# A helical minibinder against prefoldin subunit beta

A phenylalanine stands out on the first helix of prefoldin subunit beta from an unclassified Candidatus Micrarchaeota archaeon. Leucines and an arginine lie to one side of its ring, and a run of glutamines leads to a tyrosine on the other. The binding effects described here, like the structures, come from computation and have not been measured.

Target, possibly one domain of the protein: MAHELSDETRKQLIEFQQNQQQLQMLAYQEQALKAQEMEVKKALEEISKGGEKFYRYAGSIIVPKSGGELDKELKQEKEELEVRIKLFGKQVEKLRKKGGELRESLEKALPRQGGDGAQISG

Starting binder, 94 residues: MSLAERLIGEIKAAYIIIKKQLEQLIEEQRNGNGSDSAKRAALALFNIFNEVSREILKELEDADGDEEDEKEIIKLVFDLYLDLQEDLSEIINN

A model of the two together, with the target as the first chain:
């Protein structure tokens, strides 16, 4: 006996799981980029307060930098991070839209029993 | 025991184990012990659930069993997946 609706629903569940797994990995990476941008913004704010002695990691060592040098470097890094965050954000949005479509299709294909939690009694 | 009863038991057992570990990670995060290592562990646990569920769905396909049993198992996997996803999101986003 062919279960064409069940077969389609099973394939959609697998596709949904794969989509959501990829989304979670990309969202985690995007969060890391945003954290890096926040550190850059914080450094730029501190430099704007004035001062003449700043230091920066260069690999495993710390190198002295003037406020002017550091401002220029950090502004360039901020711009680069903003581009990467935007590209990651576009991919996350694309995956989120597809995931929403798959979830909606699955919810229409499956009986509703309250979708907020697992029933583990038994 | 029917195939459906066995598969339901297997997905529930996997869920219980993974859910307990995710809840422990959430508790550690709330106690100020959150870390990038905890986020990676949560992702790994979630991936294990995905692998178990895929094996169960494969077994359903191969058995070509009762349509109502198949839909019940698909719905159970979906519901448990969504519940675990909420826990994962809390760990990753905080």
């Amino acid at each position: 006996m062919a279960h064409e609706l069940s077969d389609e629903t099973r394939k959609q569940l697998i596709e949904f799981q794969q989509n959501q797994q990829q989304l979670q990995m990309l969202a985690y990476q995007e969060q890391a980029l945003k954290a890096q941008e926040m550190e850059v913004k914080k450094a730029l704010e501190e430099i704007s307060k004035g001062g003449e002695k700043f230091y920066r990691y260069a690999g495993s060592i710390i190198v002295p930098k003037s406020g002017g040098e550091l401002d220029k470097e950090l502004k360039q890094e901020k711009e680069e991070l903003e581009v990467r965050i935007k590209l990651f954000g576009k991919q996350v949005e694309k995956l989120r839209k597809k995931g929403g479509e798959l979830r909606e299709s699955l919810e229409k294909a499956l009986p509703r029993q309250g979708g907020d939690g697992a029933q583990i009694s038994g | 025991m029917s195939l459906a009863e066995r598969l339901i038991g297997e997905i529930k057992a996997a869920y219980i184990i993974i859910k307990k570990q995710l809840e422990q990670l959430i508790e550690e995060q709330r106690n100020g012990n959150g870390s990038d290592s905890a986020k990676r562990a949560a992702l790994a646990l979630f991936n294990i659930f995905n692998e178990v569920s895929r094996e169960i769905l494969k077994e359903l396909e191969d058995a070509d069993g009762d349509e109502e049993d198949e839909k019940e198992i698909i719905k159970l996997v979906f519901d448990l997946y969504l519940d675990l996803q909420e826990d994962l999101s809390e760990i990753i986003n905080n």

The binder lays helices 2 and 3 along this surface, with its F78 nestled among target L13, F16, L106, E107 and L110. Every replacement is made in the binder, and each mutant is compared with the incumbent, the best design so far.

## The flanks of the aromatic patch

The first mutant combines Y15F and L82K. Y15, on helix 1, rests against I120 in the target's tail, while L82, on helix 3, meets target F16 and R103. In simulations of the complex, the mutant is predicted to bind about as favorably as the incumbent, and neither replacement is kept. F15 only grazes target S121. K82 leaves F16 and forms a salt bridge with target E107, but it also lies near the positive R103, so its gains and costs may cancel.

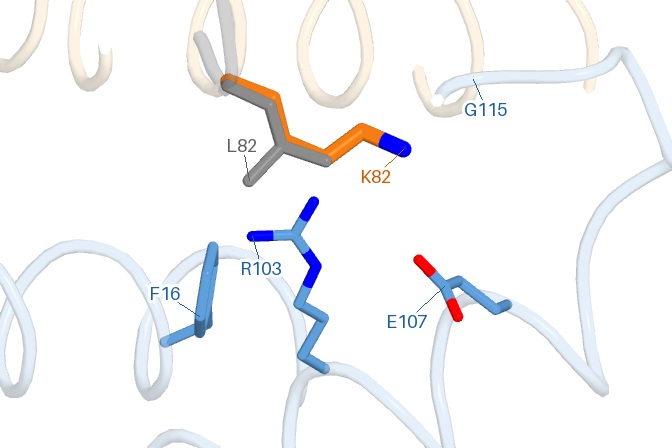
L82K beside target F16, R103 and E107, with the old side chain gray, the new one orange and target residues blue. The close-ups each come from a single predicted structure, whose polar contacts are dashed; the text follows the consensus of the predictions, so the two can differ.

L82I alone puts a differently branched side chain in place of the leucine against target F16 and R103. Predicted affinity is conserved, and leucine stays. Isoleucine reaches the same partners, suggesting that this spot is not particular about shape.

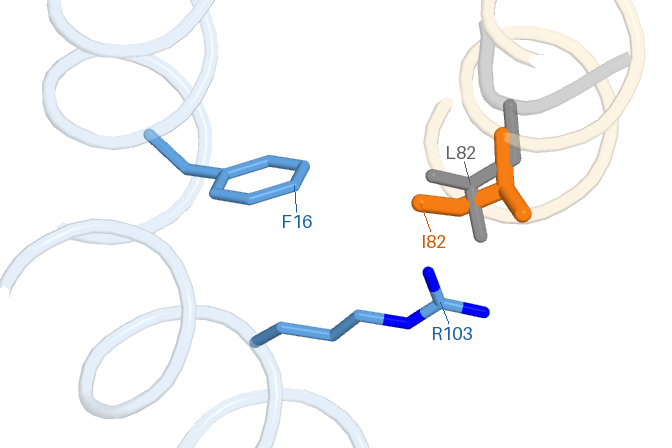
L82I with target F16 and R103.

L57K and I92F arrive together. L57, on helix 2, lies against target R10, L13 and I14; I92, near the end of helix 3, touches target Y28. The prediction is much worse, and the pair is discarded. No reliable bound arrangement emerges, so there are no new contacts to read. Lysine may be unwelcome beside an arginine and aliphatic side chains, or phenylalanine may crowd the tyrosine, but the effects cannot be separated.

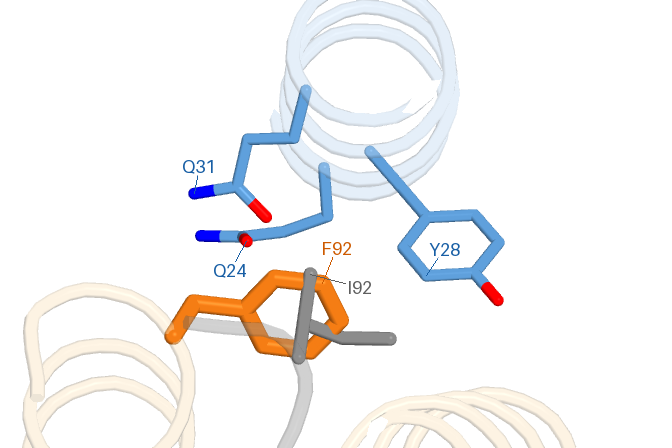
I92F with target Q24, Y28 and Q31.

## The target's two ends and the surroundings of R10

I74V trims a helix 3 side chain that contacts target R10 and L110. It leaves the modelled hold on the target as it was, and is not adopted. Valine keeps both partners and adds target L13, while the binder's Y81 loses a hydrogen bond to the backbone of target Q17. A smaller hydrophobic residue appears sufficient here.

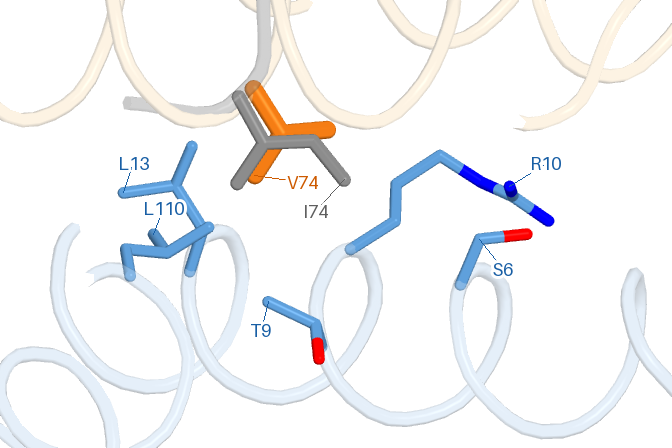
I74V among target R10, L13 and L110.

E67K reverses the charge at the start of helix 3, where glutamate leans on target H3. The computed result is parity, so glutamate remains. Lysine merely brushes target S6, which suggests that the histidine contact contributes little.

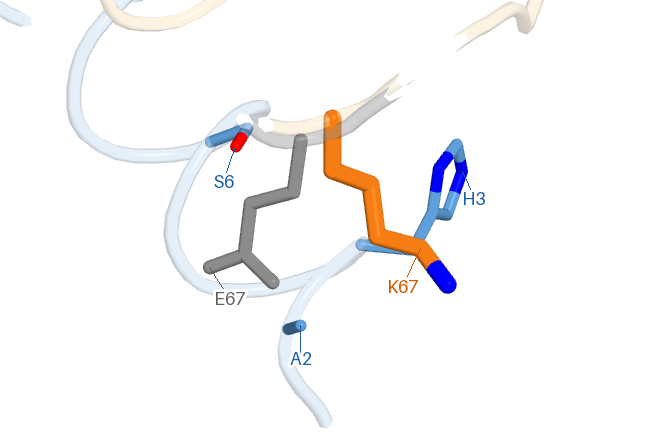
E67K near target A2, H3 and S6.

K12L replaces a helix 1 lysine that skims Q119 and S121 in the target's tail. The mutant is expected to bind about as well as the incumbent, and it is set aside. Leucine finds no lasting partner, and the lysine probably had little to lose.

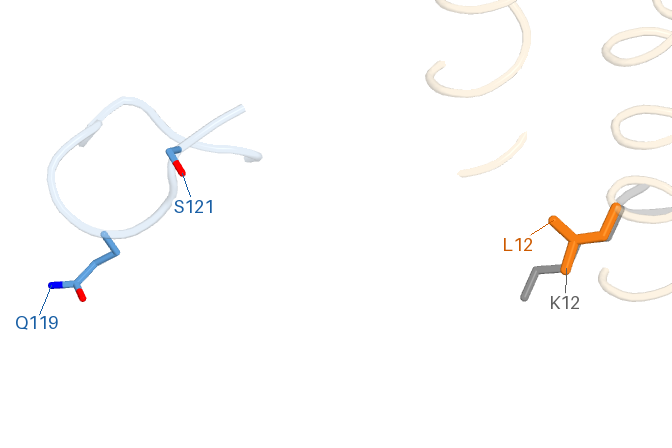
K12L near target Q119 and S121.

The next mutant pairs E61D with N93W. E61, on helix 2, forms a salt bridge with target R10, and N93, at the tip of helix 3, just reaches target Q31. Together they leave predicted affinity unchanged, and neither is carried forward. Aspartate preserves the bridge but sits near the like charge of target D7. Tryptophan spreads over target A27 and Q31, yet the mutant as a whole gains nothing from the added surface.

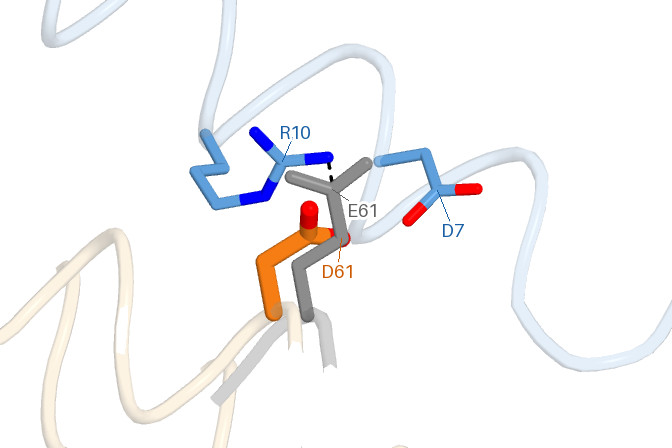
E61D with target D7 and R10.

E67Q removes the charge from the glutamate against target H3. The computed verdict is neutral, and the incumbent stands. Glutamine forms a hydrogen bond with the backbone of target A2. With negative, positive and uncharged residues faring alike, charge seems to matter little at this edge.

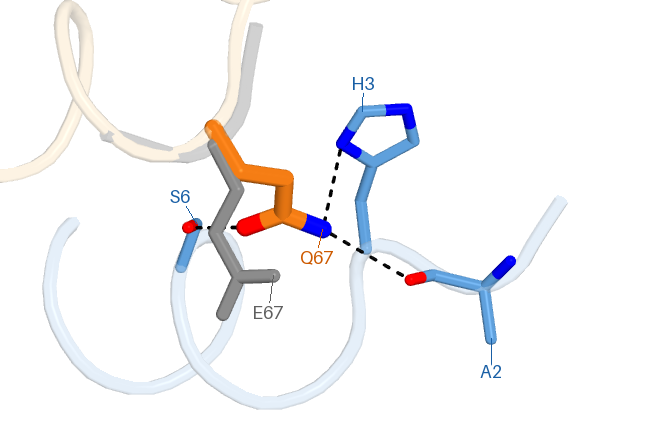
E67Q near target A2, H3 and S6.

## The face of helix 2

S53N enlarges a serine that hydrogen-bonds to target Q17. The predicted grip is no tighter or looser, and serine is retained. Asparagine loses the bond and makes only slight contact with Q17. The bond may be worth little, or new contacts from the binder's R40 and L43 to target Y28 may compensate.

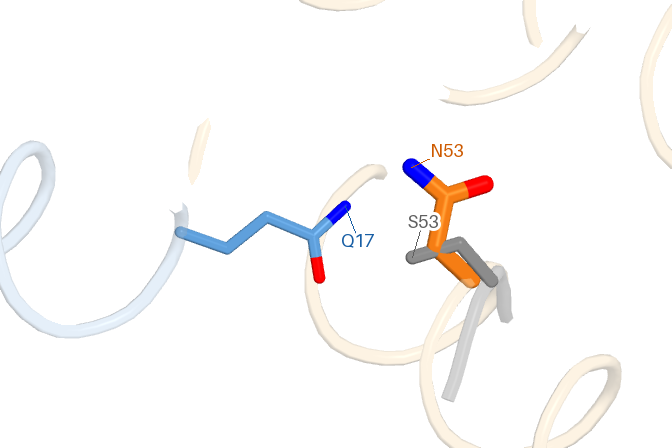
S53N with target Q17.

E61Q neutralizes the glutamate paired with target R10. Predicted affinity is level with the incumbent's, so the replacement is dropped. Glutamine still lies against the arginine, without a salt bridge. Since glutamate, aspartate and glutamine are all tolerated, the ion pair appears dispensable, as solvent-exposed pairs often are.

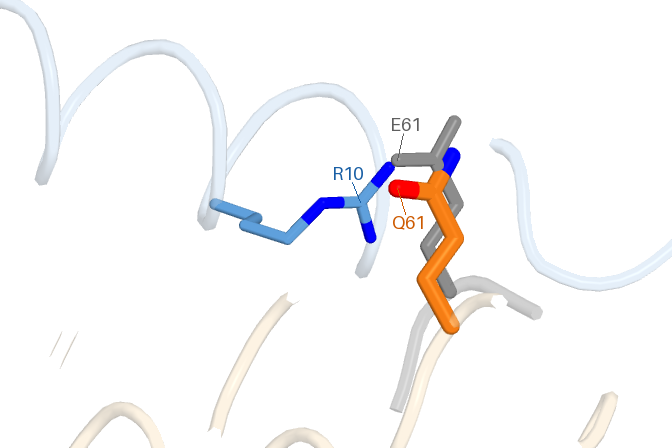
E61Q with target R10.

L43I and N50A are made together on helix 2. L43 has no persistent target partner, and N50 lightly touches target Q17 and Q21. This mutant is predicted to bind more favorably and becomes the incumbent. The contacts hardly explain why: I43 grazes target Q24, A50 remains in light contact with Q17 and Q21, and the binder's I92 slips off target Y28. Alanine favors a helix more than asparagine does and takes less room, which could help, but neither replacement can be credited alone.

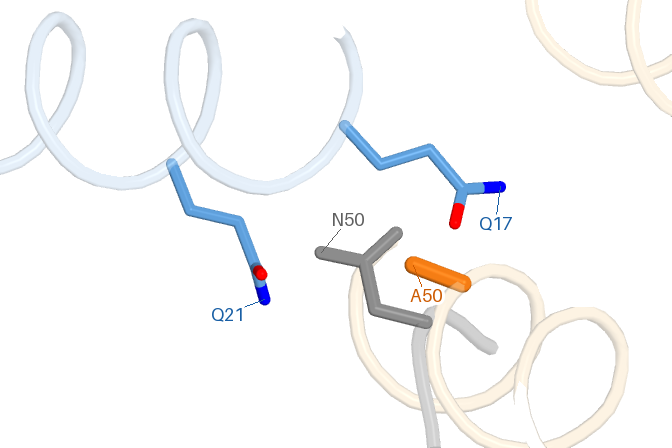
N50A with target Q17 and Q21.

## Along helix 3

L88Q puts an amide in place of a leucine that now only brushes target Q24. Modelled affinity is conserved, and leucine stays. Glutamine settles against Q24 and hydrogen-bonds to it, while the binder's K75 loses touch with target L110. The new bond may do no more than repay the cost of displacing water.

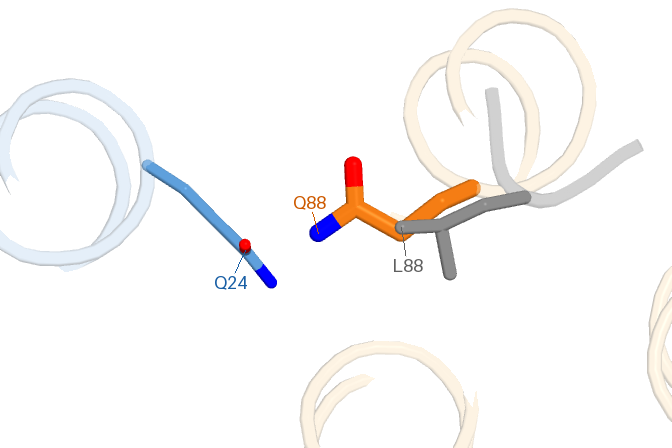
L88Q with target Q24.

Y81F removes the hydroxyl from a ring lying against target F16, Q17 and Q20. The prediction is better, and this mutant takes over as incumbent. Phenylalanine keeps the same partners, while the binder's F46 and A50 close onto target Q21 and its R40 onto target Y28. The hydroxyl's bond to the Q17 backbone, seen in the starting design, was already absent from the previous incumbent. Removing a poorly satisfied polar group plausibly lets the helices seat more closely.

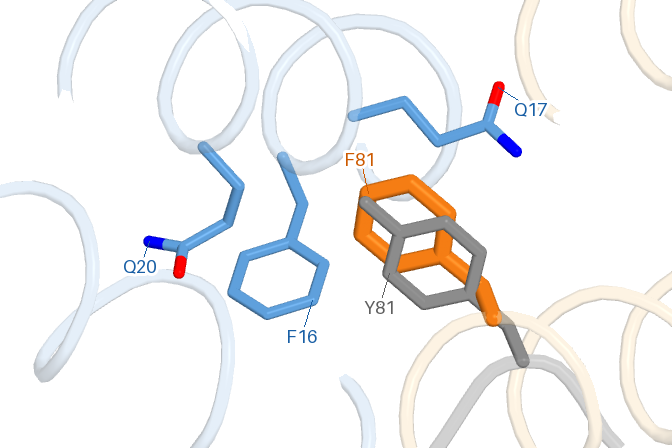
Y81F with target F16, Q17 and Q20.

E67D shortens the glutamate, which at this stage only skims target A2, H3, L5 and S6. It leaves the predicted hold as it was and is not kept. Aspartate meets H3 and hydrogen-bonds to S6, but like the other residues tried here it brings no advantage, perhaps because the target's N-terminus is mobile.

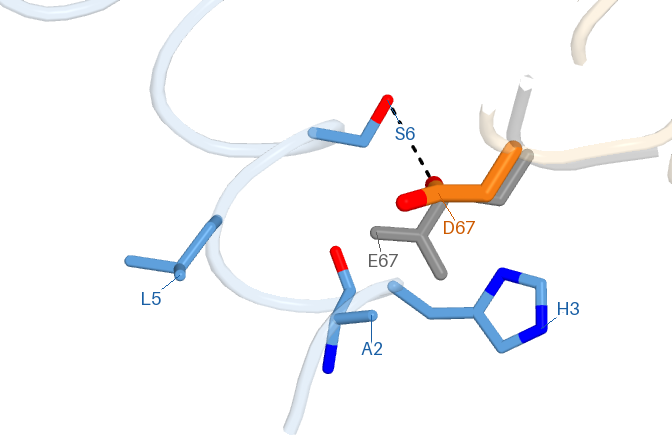
E67D near target A2, H3, L5 and S6.

L80M exchanges a leucine in faint contact with target I120 for a longer, more flexible side chain. The computed outcome is parity, and the incumbent is unchanged. Methionine makes fuller contact with I120, but a partner in a probably flexible tail may offer little in return.

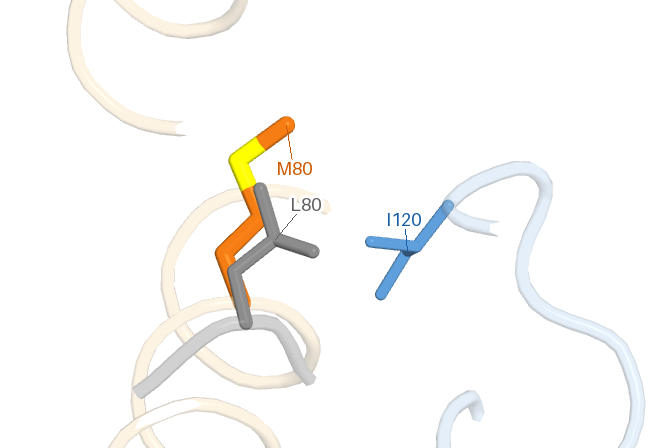
L80M with target I120.

## The glutamine stretch and its margins

Q85D shortens and charges a helix 3 residue that lies against target Q20 and hydrogen-bonds to it. In simulations the mutant is predicted to bind more favorably than the incumbent, and it takes the incumbent's place. Aspartate keeps Q20 and adds hydrogen bonding to target Q24, including a bond involving backbone. On helix 2, the binder's D36 reaches target Y28, K39 bonds to target Q31, and F46 meets Q20. The shorter polar side chain seems to fit between the glutamines and let this end of the binder draw closer.

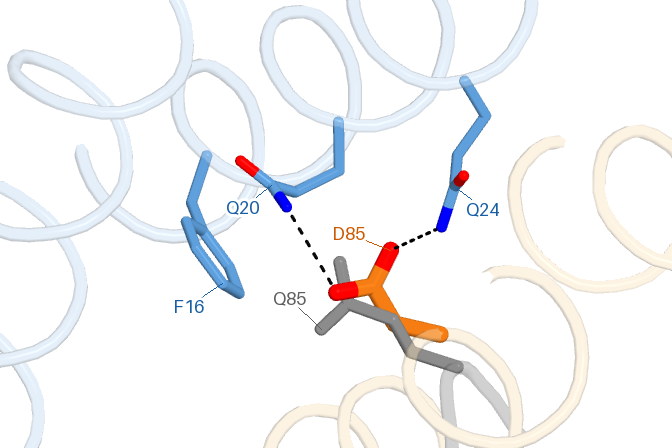
Q85D with target F16, Q20 and Q24.

R54H replaces a helix 2 arginine that rests on target I14 and hydrogen-bonds to target Q17 and Q21. Predicted affinity is preserved, and arginine stays. Histidine keeps the I14 contact but loses the hydrogen bonds, while the binder's L57 gains contact with target L13. The nonpolar contact may matter more than the arginine's bonds.

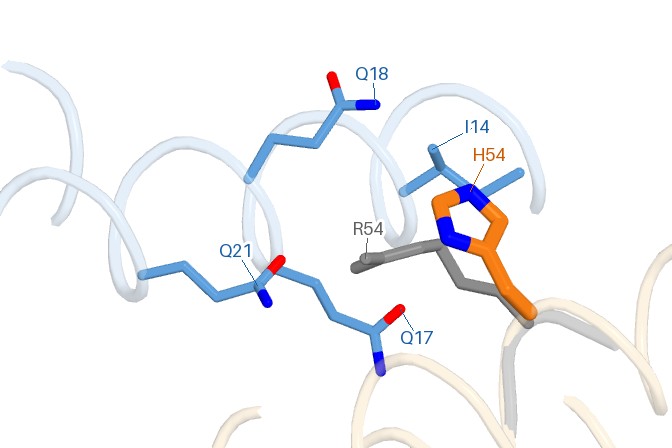
R54H with target I14, Q17 and Q21.

E86Q neutralizes a helix 3 glutamate at the fringe of target R103. In a word, the prediction is neutral, and the replacement is not taken up. Glutamine has no stable target contact, and the binder's K39 loses its bond to target Q31. Neither interaction appears essential.

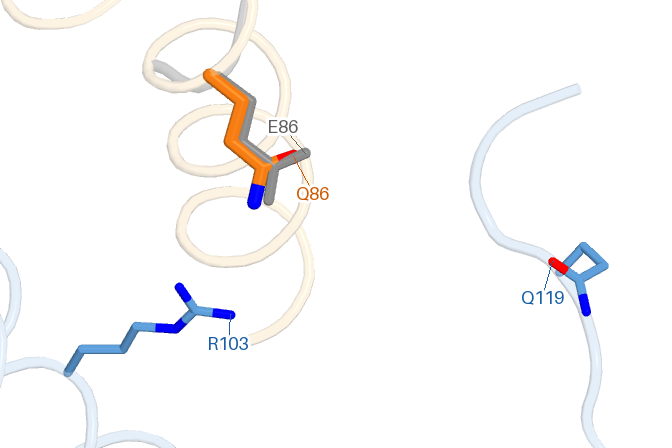
E86Q near target R103 and Q119.

D85N swaps the aspartate bonded to target Q20 and Q24 for an amide of similar size. The modelled hold is about the same, and aspartate is retained. Asparagine maintains the hydrogen bonds to both glutamines, though it sits less snugly against Q20. The advantage over the original glutamine therefore probably comes from length and bonding geometry more than from charge.

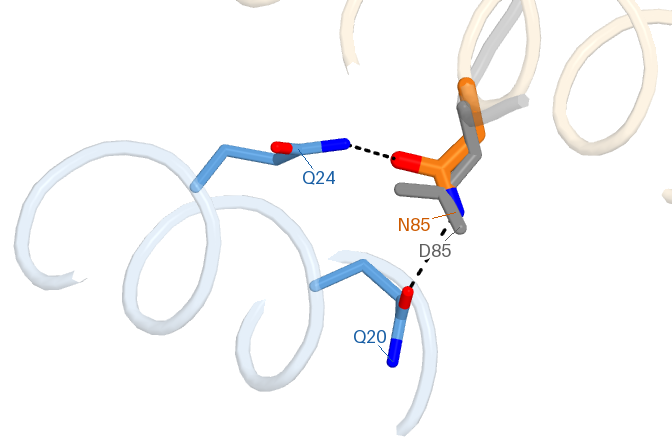
D85N with target Q20 and Q24.

## The assembled interface

The best design carries L43I, N50A, Y81F and Q85D. It is predicted to bind far better than the starting design, with a confidently modelled interface.

Its sequence: MSLAERLIGEIKAAYIIIKKQLEQLIEEQRNGNGSDSAKRAAIALFNIFAEVSREILKELEDADGDEEDEKEIIKLVFDLFLDLDEDLSEIINN

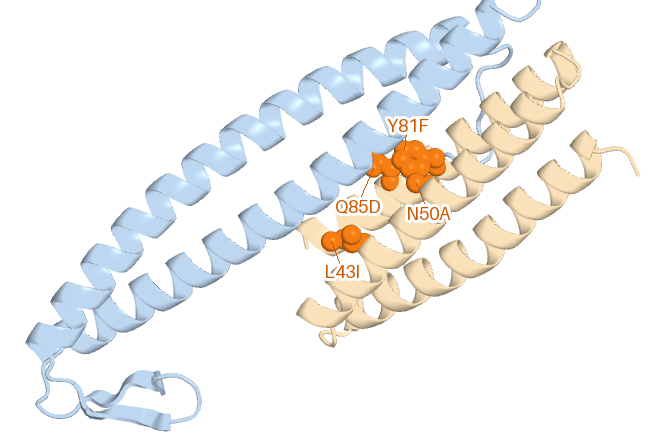
The whole final complex, with the target pale blue, the binder pale orange and side chains that differ from the start shown as orange spheres.

The predictions favor a nonpolar center around target L13 and F16, supplied by the binder's V77, F78, F81 and L82. Positions 77 and 78 are untested, though F78 is deeply engaged. At 81, phenylalanine is preferred to tyrosine. Isoleucine also serves at 82, as valine does at nearby 74.

Along the glutamines, the predictions favor compact side chains. Binder position 85 suits aspartate or asparagine, able to bond to both target Q20 and Q24. Isoleucine at 43 and alanine at 50 are favored as a pair. Beyond them, the binder's D36, K39, R40, I43 and I92 surround target Y28, while at the opposite end its L57, E61, E70 and I74 gather around target R10.

The combination to avoid is lysine at 57 with phenylalanine at 92; without separate tests, the original leucine and isoleucine are the cautious choices. Added contacts with the target's tails bring no predicted gain, and the salt bridge at 61 and hydrogen bonds at 53 and 54 can each be given up. What the predictions favor most is a close fit along the target's first helix, with a plain aromatic ring beside F16 and a short polar residue between Q20 and Q24.